# Substitutions in a minibinder against a putative Enterobacteriaceae phosphatase

## Sequences and site

Target, a putative phosphatase from Enterobacteriaceae: MKKKILLLDLCGSLVKENTTFAFLERFDYVRRKSLIFISLYLIYKFTKFDLLRRWAIAKLKGVPKTILRKQAKIFVKECHYNDAVLNLIEKEDFDEIYIVSATLDFIAEEFYSELNYNGFYATCLDYLDSVATGKIKVDLLNNKENIINIISDVNKSFTMISDNFGDLNMMKKCDVAIAVANNKKAVVYWVRNGIEKIIKV

Starting design, an 80-residue minibinder: NLEEDLNEFQQQFSRKHFGPGSFENGDYDDNSSDSDSELAVRFAAPASEVSLEERVERFPEALRIISAGFREFLAEKRRQ

Modelled complex:
Amino acid sequence: MKKKILLLDLCGSLVKENTTFAFLERFDYVRRKSLIFISLYLIYKFTKFDLLRRWAIAKLKGVPKTILRKQAKIFVKECHYNDAVLNLIEKEDFDEIYIVSATLDFIAEEFYSELNYNGFYATCLDYLDSVATGKIKVDLLNNKENIINIISDVNKSFTMISDNFGDLNMMKKCDVAIAVANNKKAVVYWVRNGIEKIIKV
Amino acid sequence: NLEEDLNEFQQQFSRKHFGPGSFENGDYDDNSSDSDSELAVRFAAPASEVSLEERVERFPEALRIISAGFREFLAEKRRQ
């Protein structure tokens, strides 16, 4: 009898927000309408060079983790959850649920705690004496494939839920793949790539 | 006011080049492009499929396109 394990994407899947930037804007670490933010955003869209996210995370330099956790506790309750995803999770009765997201460690941790899930994999920030240095220690952005090495267990069945096209390879290595889509072109992408189960949000 | 103009520019530019409903967030791959533009097709690939070398090589073209778009936006604002 196999354990049913869910690997759950956070941003755009469980919740509607991009939690990294929504958090940073919510607590005034960044402004999305600023010249710098807009410039780095457009550069990322064309080049895929990750200048925007690194610049934004650098704004956390000097902030104690205790403050970040308090802010994240507020933020998690303000997020907009996709009910279709929550309803599927309740119906399927998974044995274990893990958040897998490029969001920041302290944000993922508060989602994990609030929802009473089994664990999380997230981008780990660098801390010195429990104060954020503004640098990334372990980056999970477009680098979730390392988690695949822990999925190889004949006694476990893995389901992955994600809205991110960059997760396709990981989803295909799971026993069940479920896409989340909020537009027709996303649905076409998933169907074209062999993903049969799609939650429309 | 400058921030409102910059936001308007970003939204118009993004809609033109990346399609309606493009996200401001950038850190996660675009889920789709609704635009038929040559640029939207070229840059639709997820970040995981773009090598570091190609990301660096894209900078000059990206800067030229963004600069041209901004100049056109300013010219249009002056005509109004």

The site centred on a target helix bearing the hydrophobic residues L35, I38, L42, I43 and F46, followed by a loop containing K48 and F49. Helices 1 and 4 of the starting binder lay against this segment, while binder loops reached a second target region around F165 and K185.

All structures and outcomes here came from computational prediction, and none was measured experimentally. Each candidate was built from the current lead, the best design at that point, and compared with it.

## R to E at position 55

Introduced into the starting design, R to E at position 55 was predicted to impair binding severely. In binder helix 4, R55 had rested against target T47, K48 and F49 and hydrogen-bonded to the K48 backbone. The candidate could not be placed reliably on the target. Glutamate is shorter and cannot donate that hydrogen bond, which may explain the loss. R55 was kept.

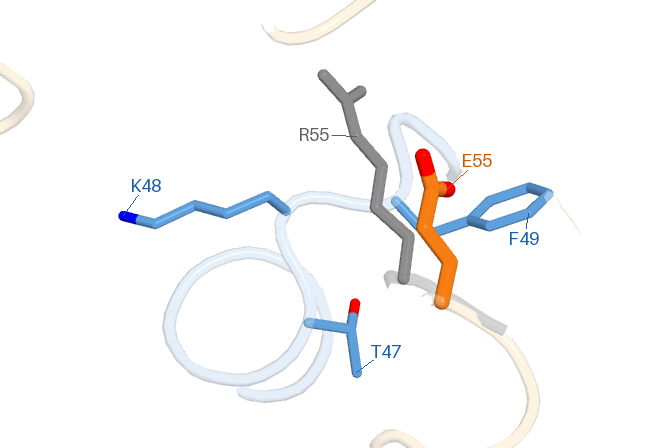
R to E at position 55, overlaid on the earlier pose, with the old side chain gray, the new one orange and target T47, K48 and F49 blue. The close-ups each come from a single predicted structure, whose polar contacts are dashed; the text goes by what most predictions agree on, which may be fewer bonds.

## S to D at position 35 and R to H at position 58

The binding prediction for S to D at position 35 with R to H at position 58 was a loss. Binder loop residue S35 had only grazed target K185, whereas R58 in helix 4 had contacted target T47 and hydrogen-bonded to the F46 backbone. No dependable model of the complex emerged, and the two effects could not be separated. Neither substitution was retained.

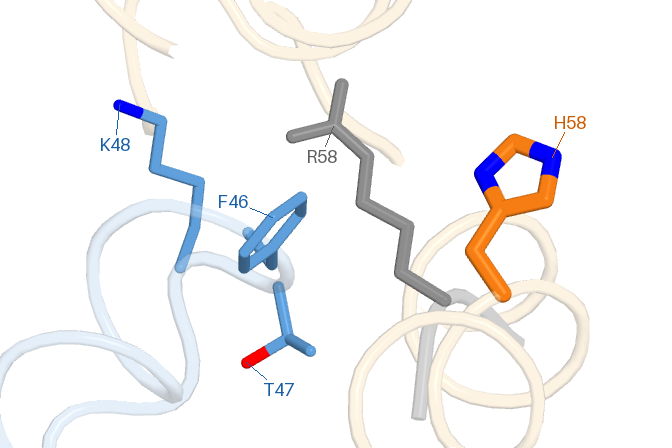
R to H at position 58, with target F46, T47 and K48.

## A to W at position 47 and F to N at position 59

With A to W at position 47 and F to N at position 59, modelled binding was much weaker than in the current lead. Binder loop residue A47 had touched target K48, and F59 in helix 4 had covered target I43, T47, F49 and L51. The candidate's placement was uncertain. A small polar asparagine would probably cover that largely hydrophobic patch poorly, but the bulky tryptophan could also have crowded the loop. Both were discarded.

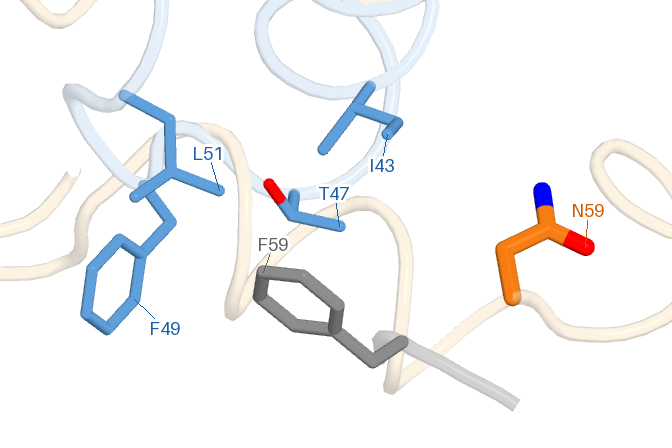
F to N at position 59, overlaid on the earlier pose, with target I43, T47, F49 and L51.

## E to D at position 3

E to D at position 3 was expected to leave affinity essentially intact. The shorter acid in binder helix 1 preserved the salt bridge to target R31 and added contact with target K33, which also paired with binder E4. These additions brought no evident advantage, and the current lead stood.

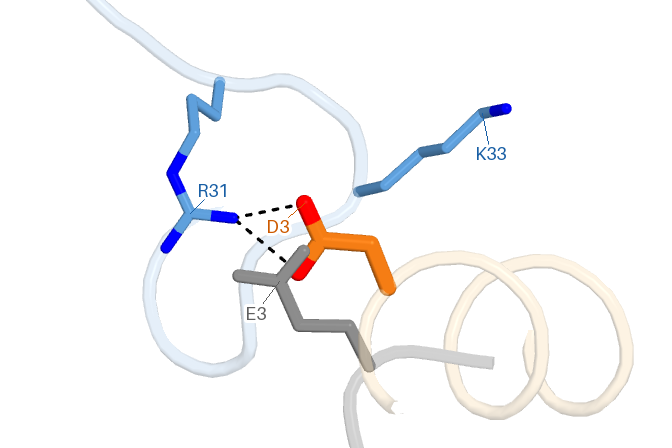
E to D at position 3, with target R31 and K33.

## F to W at position 13

Swapped into the current lead, F to W at position 13 impaired predicted binding. F13 in binder helix 1 had sat against target L42 and F46, and the tryptophan candidate gave no trustworthy pose. Because both side chains are aromatic, the larger ring system may simply have fitted less well. F13 was kept.

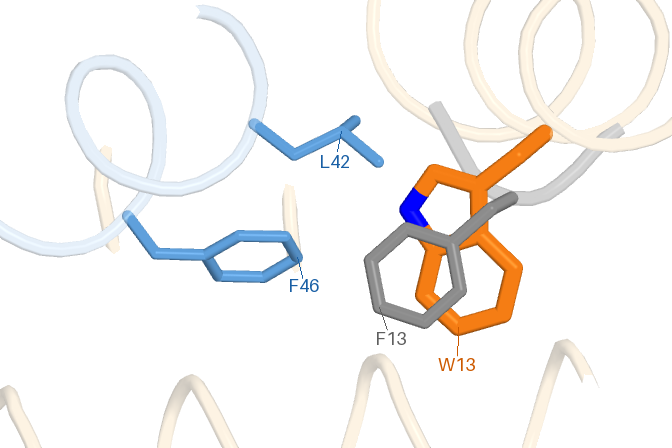
F to W at position 13, with target L42 and F46.

## F to S at position 18 and S to L at position 48

The computed result for F to S at position 18 with S to L at position 48 was a large loss of binding. F18 in binder helix 1 had contacted target K45 and F46, and binder loop residue S48 had met target N142. The new contacts could not be assigned reliably. Losing the aromatic surface was a plausible cause, although the leucine may have contributed. The pair was dropped.

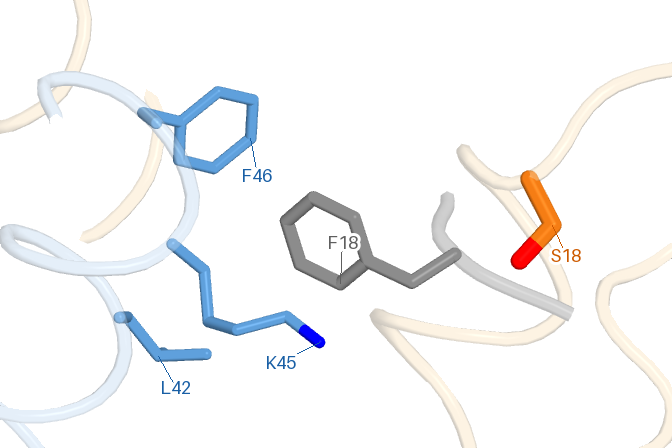
F to S at position 18, overlaid on the earlier pose, with target L42, K45 and F46.

## S to P at position 33

With S to P at position 33, predicted binding was much stronger than in the current lead. Binder loop residue S33 had made a backbone hydrogen bond to target K185, which proline merely brushed. In binder helix 1, N7 exchanged its packing against target K33 for a hydrogen bond to that residue's backbone and contact with L35, while Q10 gained a hydrogen bond to target S39. Binder E3 lost its salt bridge to target R31, and binder F9 left target L42.

Proline's own contacts did not explain the gain. Its ring restricts the backbone and may have favored a loop shape suited to the site. This candidate became the current lead.

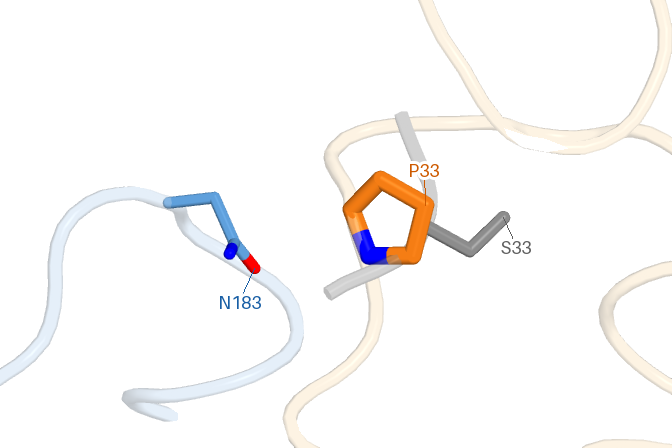
S to P at position 33, with the earlier binder overlaid on the new pose and target N183 shown.

## D to Y at position 29

D to Y at position 29 was expected to lower affinity sharply. Binder loop residue D29 had made marginal contact with target K45, whereas tyrosine lay against target F21, Y44 and R53. Meanwhile, binder helix 1 returned toward its starting contacts: E3 regained its salt bridge, and N7 and Q10 lost their hydrogen bonds to target K33 and S39. Seating the ring there may have compromised the fit elsewhere. The candidate was set aside.

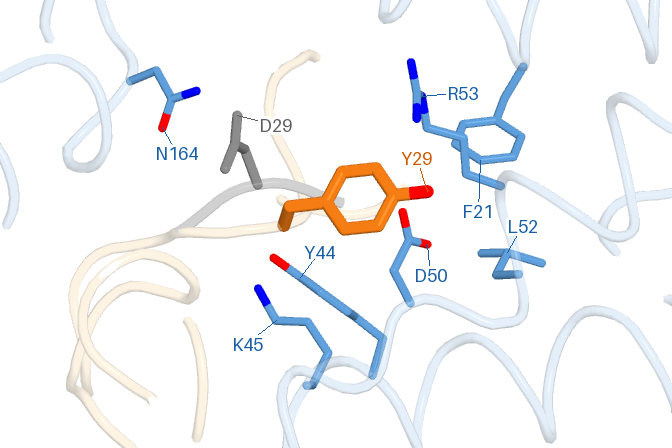
D to Y at position 29, with target residues including F21, Y44, K45 and R53.

## F to Y at position 18

Placed in the current lead, F to Y at position 18 greatly impaired modelled binding. Binder F18 had nestled against target L42, K45 and F46, and no reliable pose was obtained with tyrosine. The added hydroxyl may have been hard to accommodate at this mostly nonpolar contact in this particular design. F18 stayed.

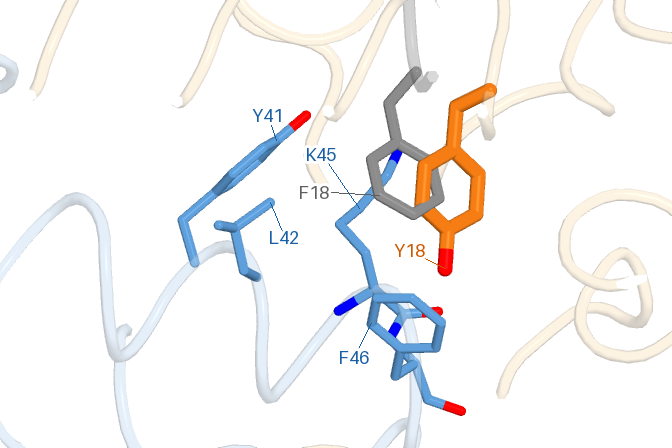
F to Y at position 18, with target Y41, L42, K45 and F46.

## D to N at position 27

The binding prediction for D to N at position 27 was a large loss. Binder loop residue D27 had lightly touched target Y41 and K45, while asparagine just reached target D163. Binder F23 moved from target K33 and I38 to F37, and binder D29 gained a hydrogen bond to target Y44. The slight contacts at position 27 did not account for the result, though removing the charge may have rearranged the surrounding segment. D27 was kept.

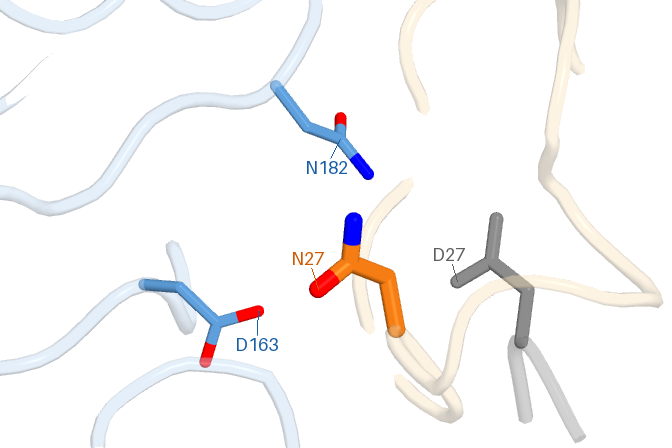
D to N at position 27, with target D163 and N182.

## Q to L at position 10 and D to Y at position 29

With Q to L at position 10 and D to Y at position 29, computed binding was stronger than in the current lead. In binder helix 1, leucine kept glutamine's contacts with target I38, S39 and L42 but gave up the hydrogen bond to S39. A nonpolar side chain plausibly suited I38 and L42 better.

Binder Y29 replaced aspartate's glancing contact with target K45, this time settling against C11, L141 and N164. Binder R58 also gained packing against target F46, and binder N31 lost contact with target F165. This comparison alone could not apportion the gain, and both substitutions entered the current lead.

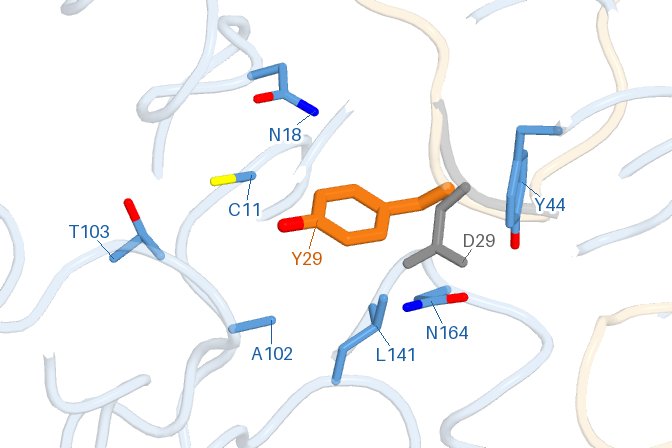
D to Y at position 29, with target residues including C11, L141 and N164.

## F to Y at position 18 and S to V at position 32

F to Y at position 18 with S to V at position 32 was expected to leave affinity about the same. Binder Y18 retained contact with target L42 and K45 but lost F46. In the binder loop, valine kept serine's contact with target F165 and added K185, while neighbouring binder N31 lost its hydrogen bond to target D163. The tyrosine was thus tolerated here, perhaps because of the valine or the changes at positions 10 and 29. The pair was not adopted.

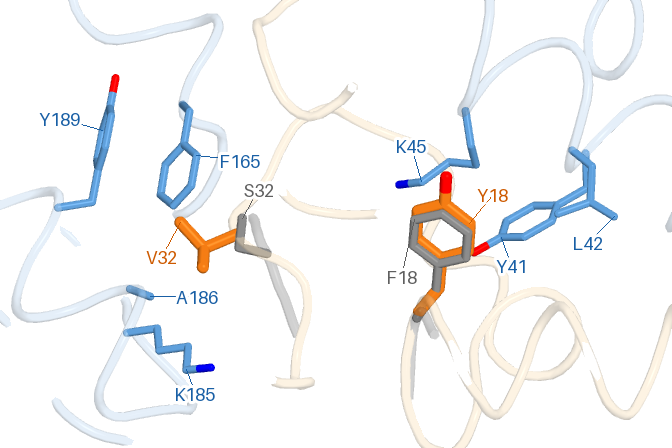
F to Y at position 18 and S to V at position 32, with target residues including L42, K45, F165 and K185.

## A to M at position 62

Swapped into the current lead, A to M at position 62 did not appreciably alter predicted binding. Alanine in binder helix 4 had touched target F46, and methionine reached I43 as well. There appeared to be room for a longer hydrophobic side chain but little benefit, so A62 remained.

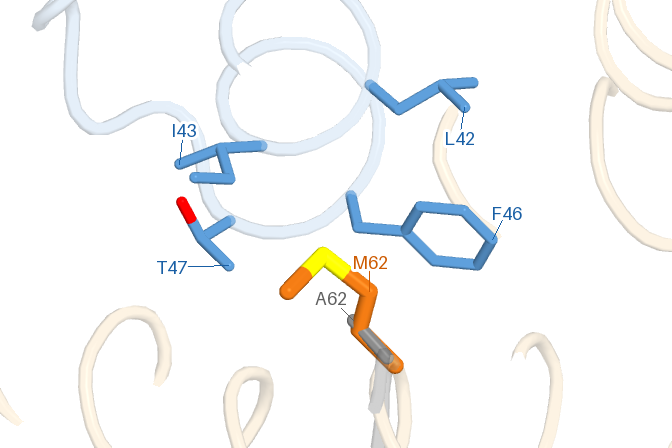
A to M at position 62, with target L42, I43, F46 and T47.

## L to I at position 39

The computed result for L to I at position 39 was essentially no change in binding. Both isomers contacted target F46 from binder helix 3, suggesting that branching mattered little there. Binder N31 regained target F165, while binder L10 lost target S39. L39 was kept.

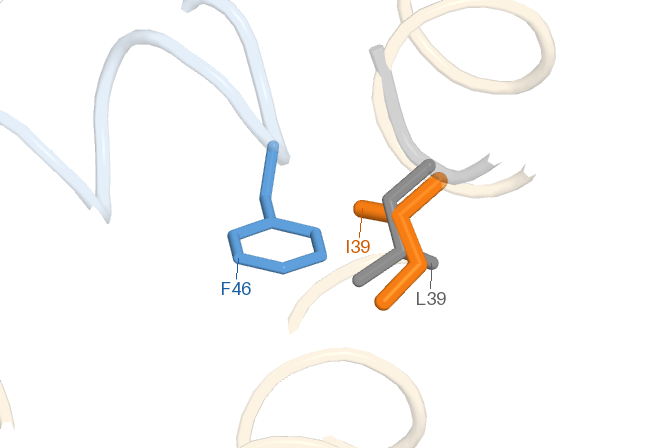
L to I at position 39, with target F46.

## R to N at position 58

With R to N at position 58, modelled binding was about as strong as in the current lead. Asparagine lost arginine's packing against target F46 but preserved the hydrogen bond to its backbone and the contact with target T47. A neutral donor therefore seemed sufficient in this design, and the earlier loss involving histidine could not simply be attributed to charge. R58 was retained.

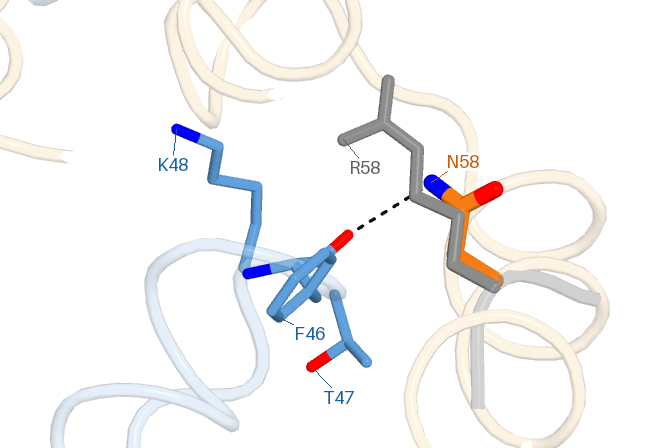
R to N at position 58, with target F46, T47 and K48.

## Y to D at position 29

Y to D at position 29 was expected to leave affinity roughly intact. The restored aspartate gave up contact with target C11, L141 and N164 and sat near the like-charged target D163. Binder E49 also lost its hydrogen bond to target Y189. Since the candidate held its level without tyrosine, L10 was the likely source of the earlier joint gain. The current lead kept Y29.

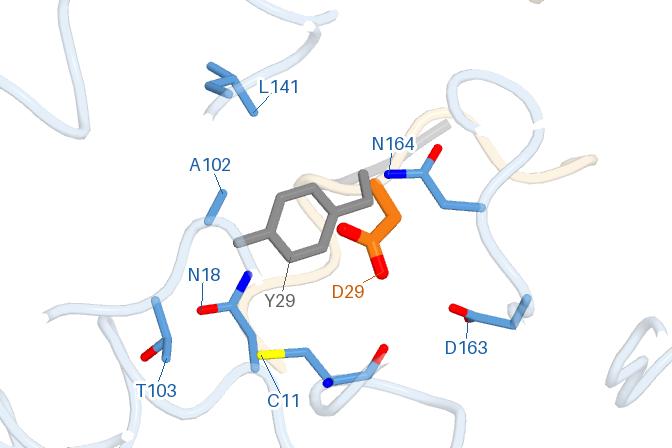
Y to D at position 29, with target residues including C11, L141, D163 and N164.

## Final design

The best design overall: NLEEDLNEFLQQFSRKHFGPGSFENGDYYDNSPDSDSELAVRFAAPASEVSLEERVERFPEALRIISAGFREFLAEKRRQ

It carried Q to L at position 10, D to Y at position 29 and S to P at position 33. Its predicted binding was far better than that of the starting design, and its interface was modelled with confidence.

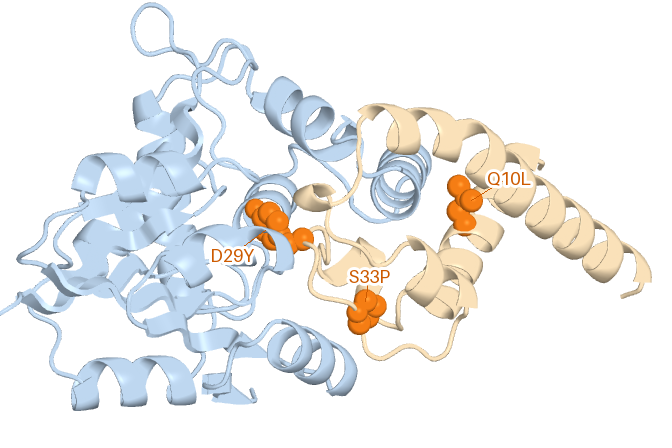
The final complex, with the target pale blue, the binder pale orange and the side chains that differ from the start as orange spheres.

## What the predictions favored

The predictions favored hydrophobic coverage of the target from I38 to F49, supplied by binder L10, F13 and F18 in helix 1 and by F59 and its neighbours in helix 4. Leucine appeared preferable to glutamine at position 10, even at the cost of a hydrogen bond. Hydrogen-bond donors to the target backbone complemented this surface, with arginine favored at binder position 55 and either arginine or asparagine serving at 58. In the binder loop, proline at 33 gave the clearest gain, and aspartate at 27 was strongly preferred to asparagine, although neither made much direct contact.

The predictions argued against glutamate at binder position 55 and tryptophan at 13. Small polar residues at 18 and 59 also looked unfavorable, but were tested only alongside other substitutions. Tyrosine at 18 or 29 was costly in one background and tolerated in another. The substitutions at 3, 39 and 62 were neutral, and added contacts alone were a poor guide to predicted affinity.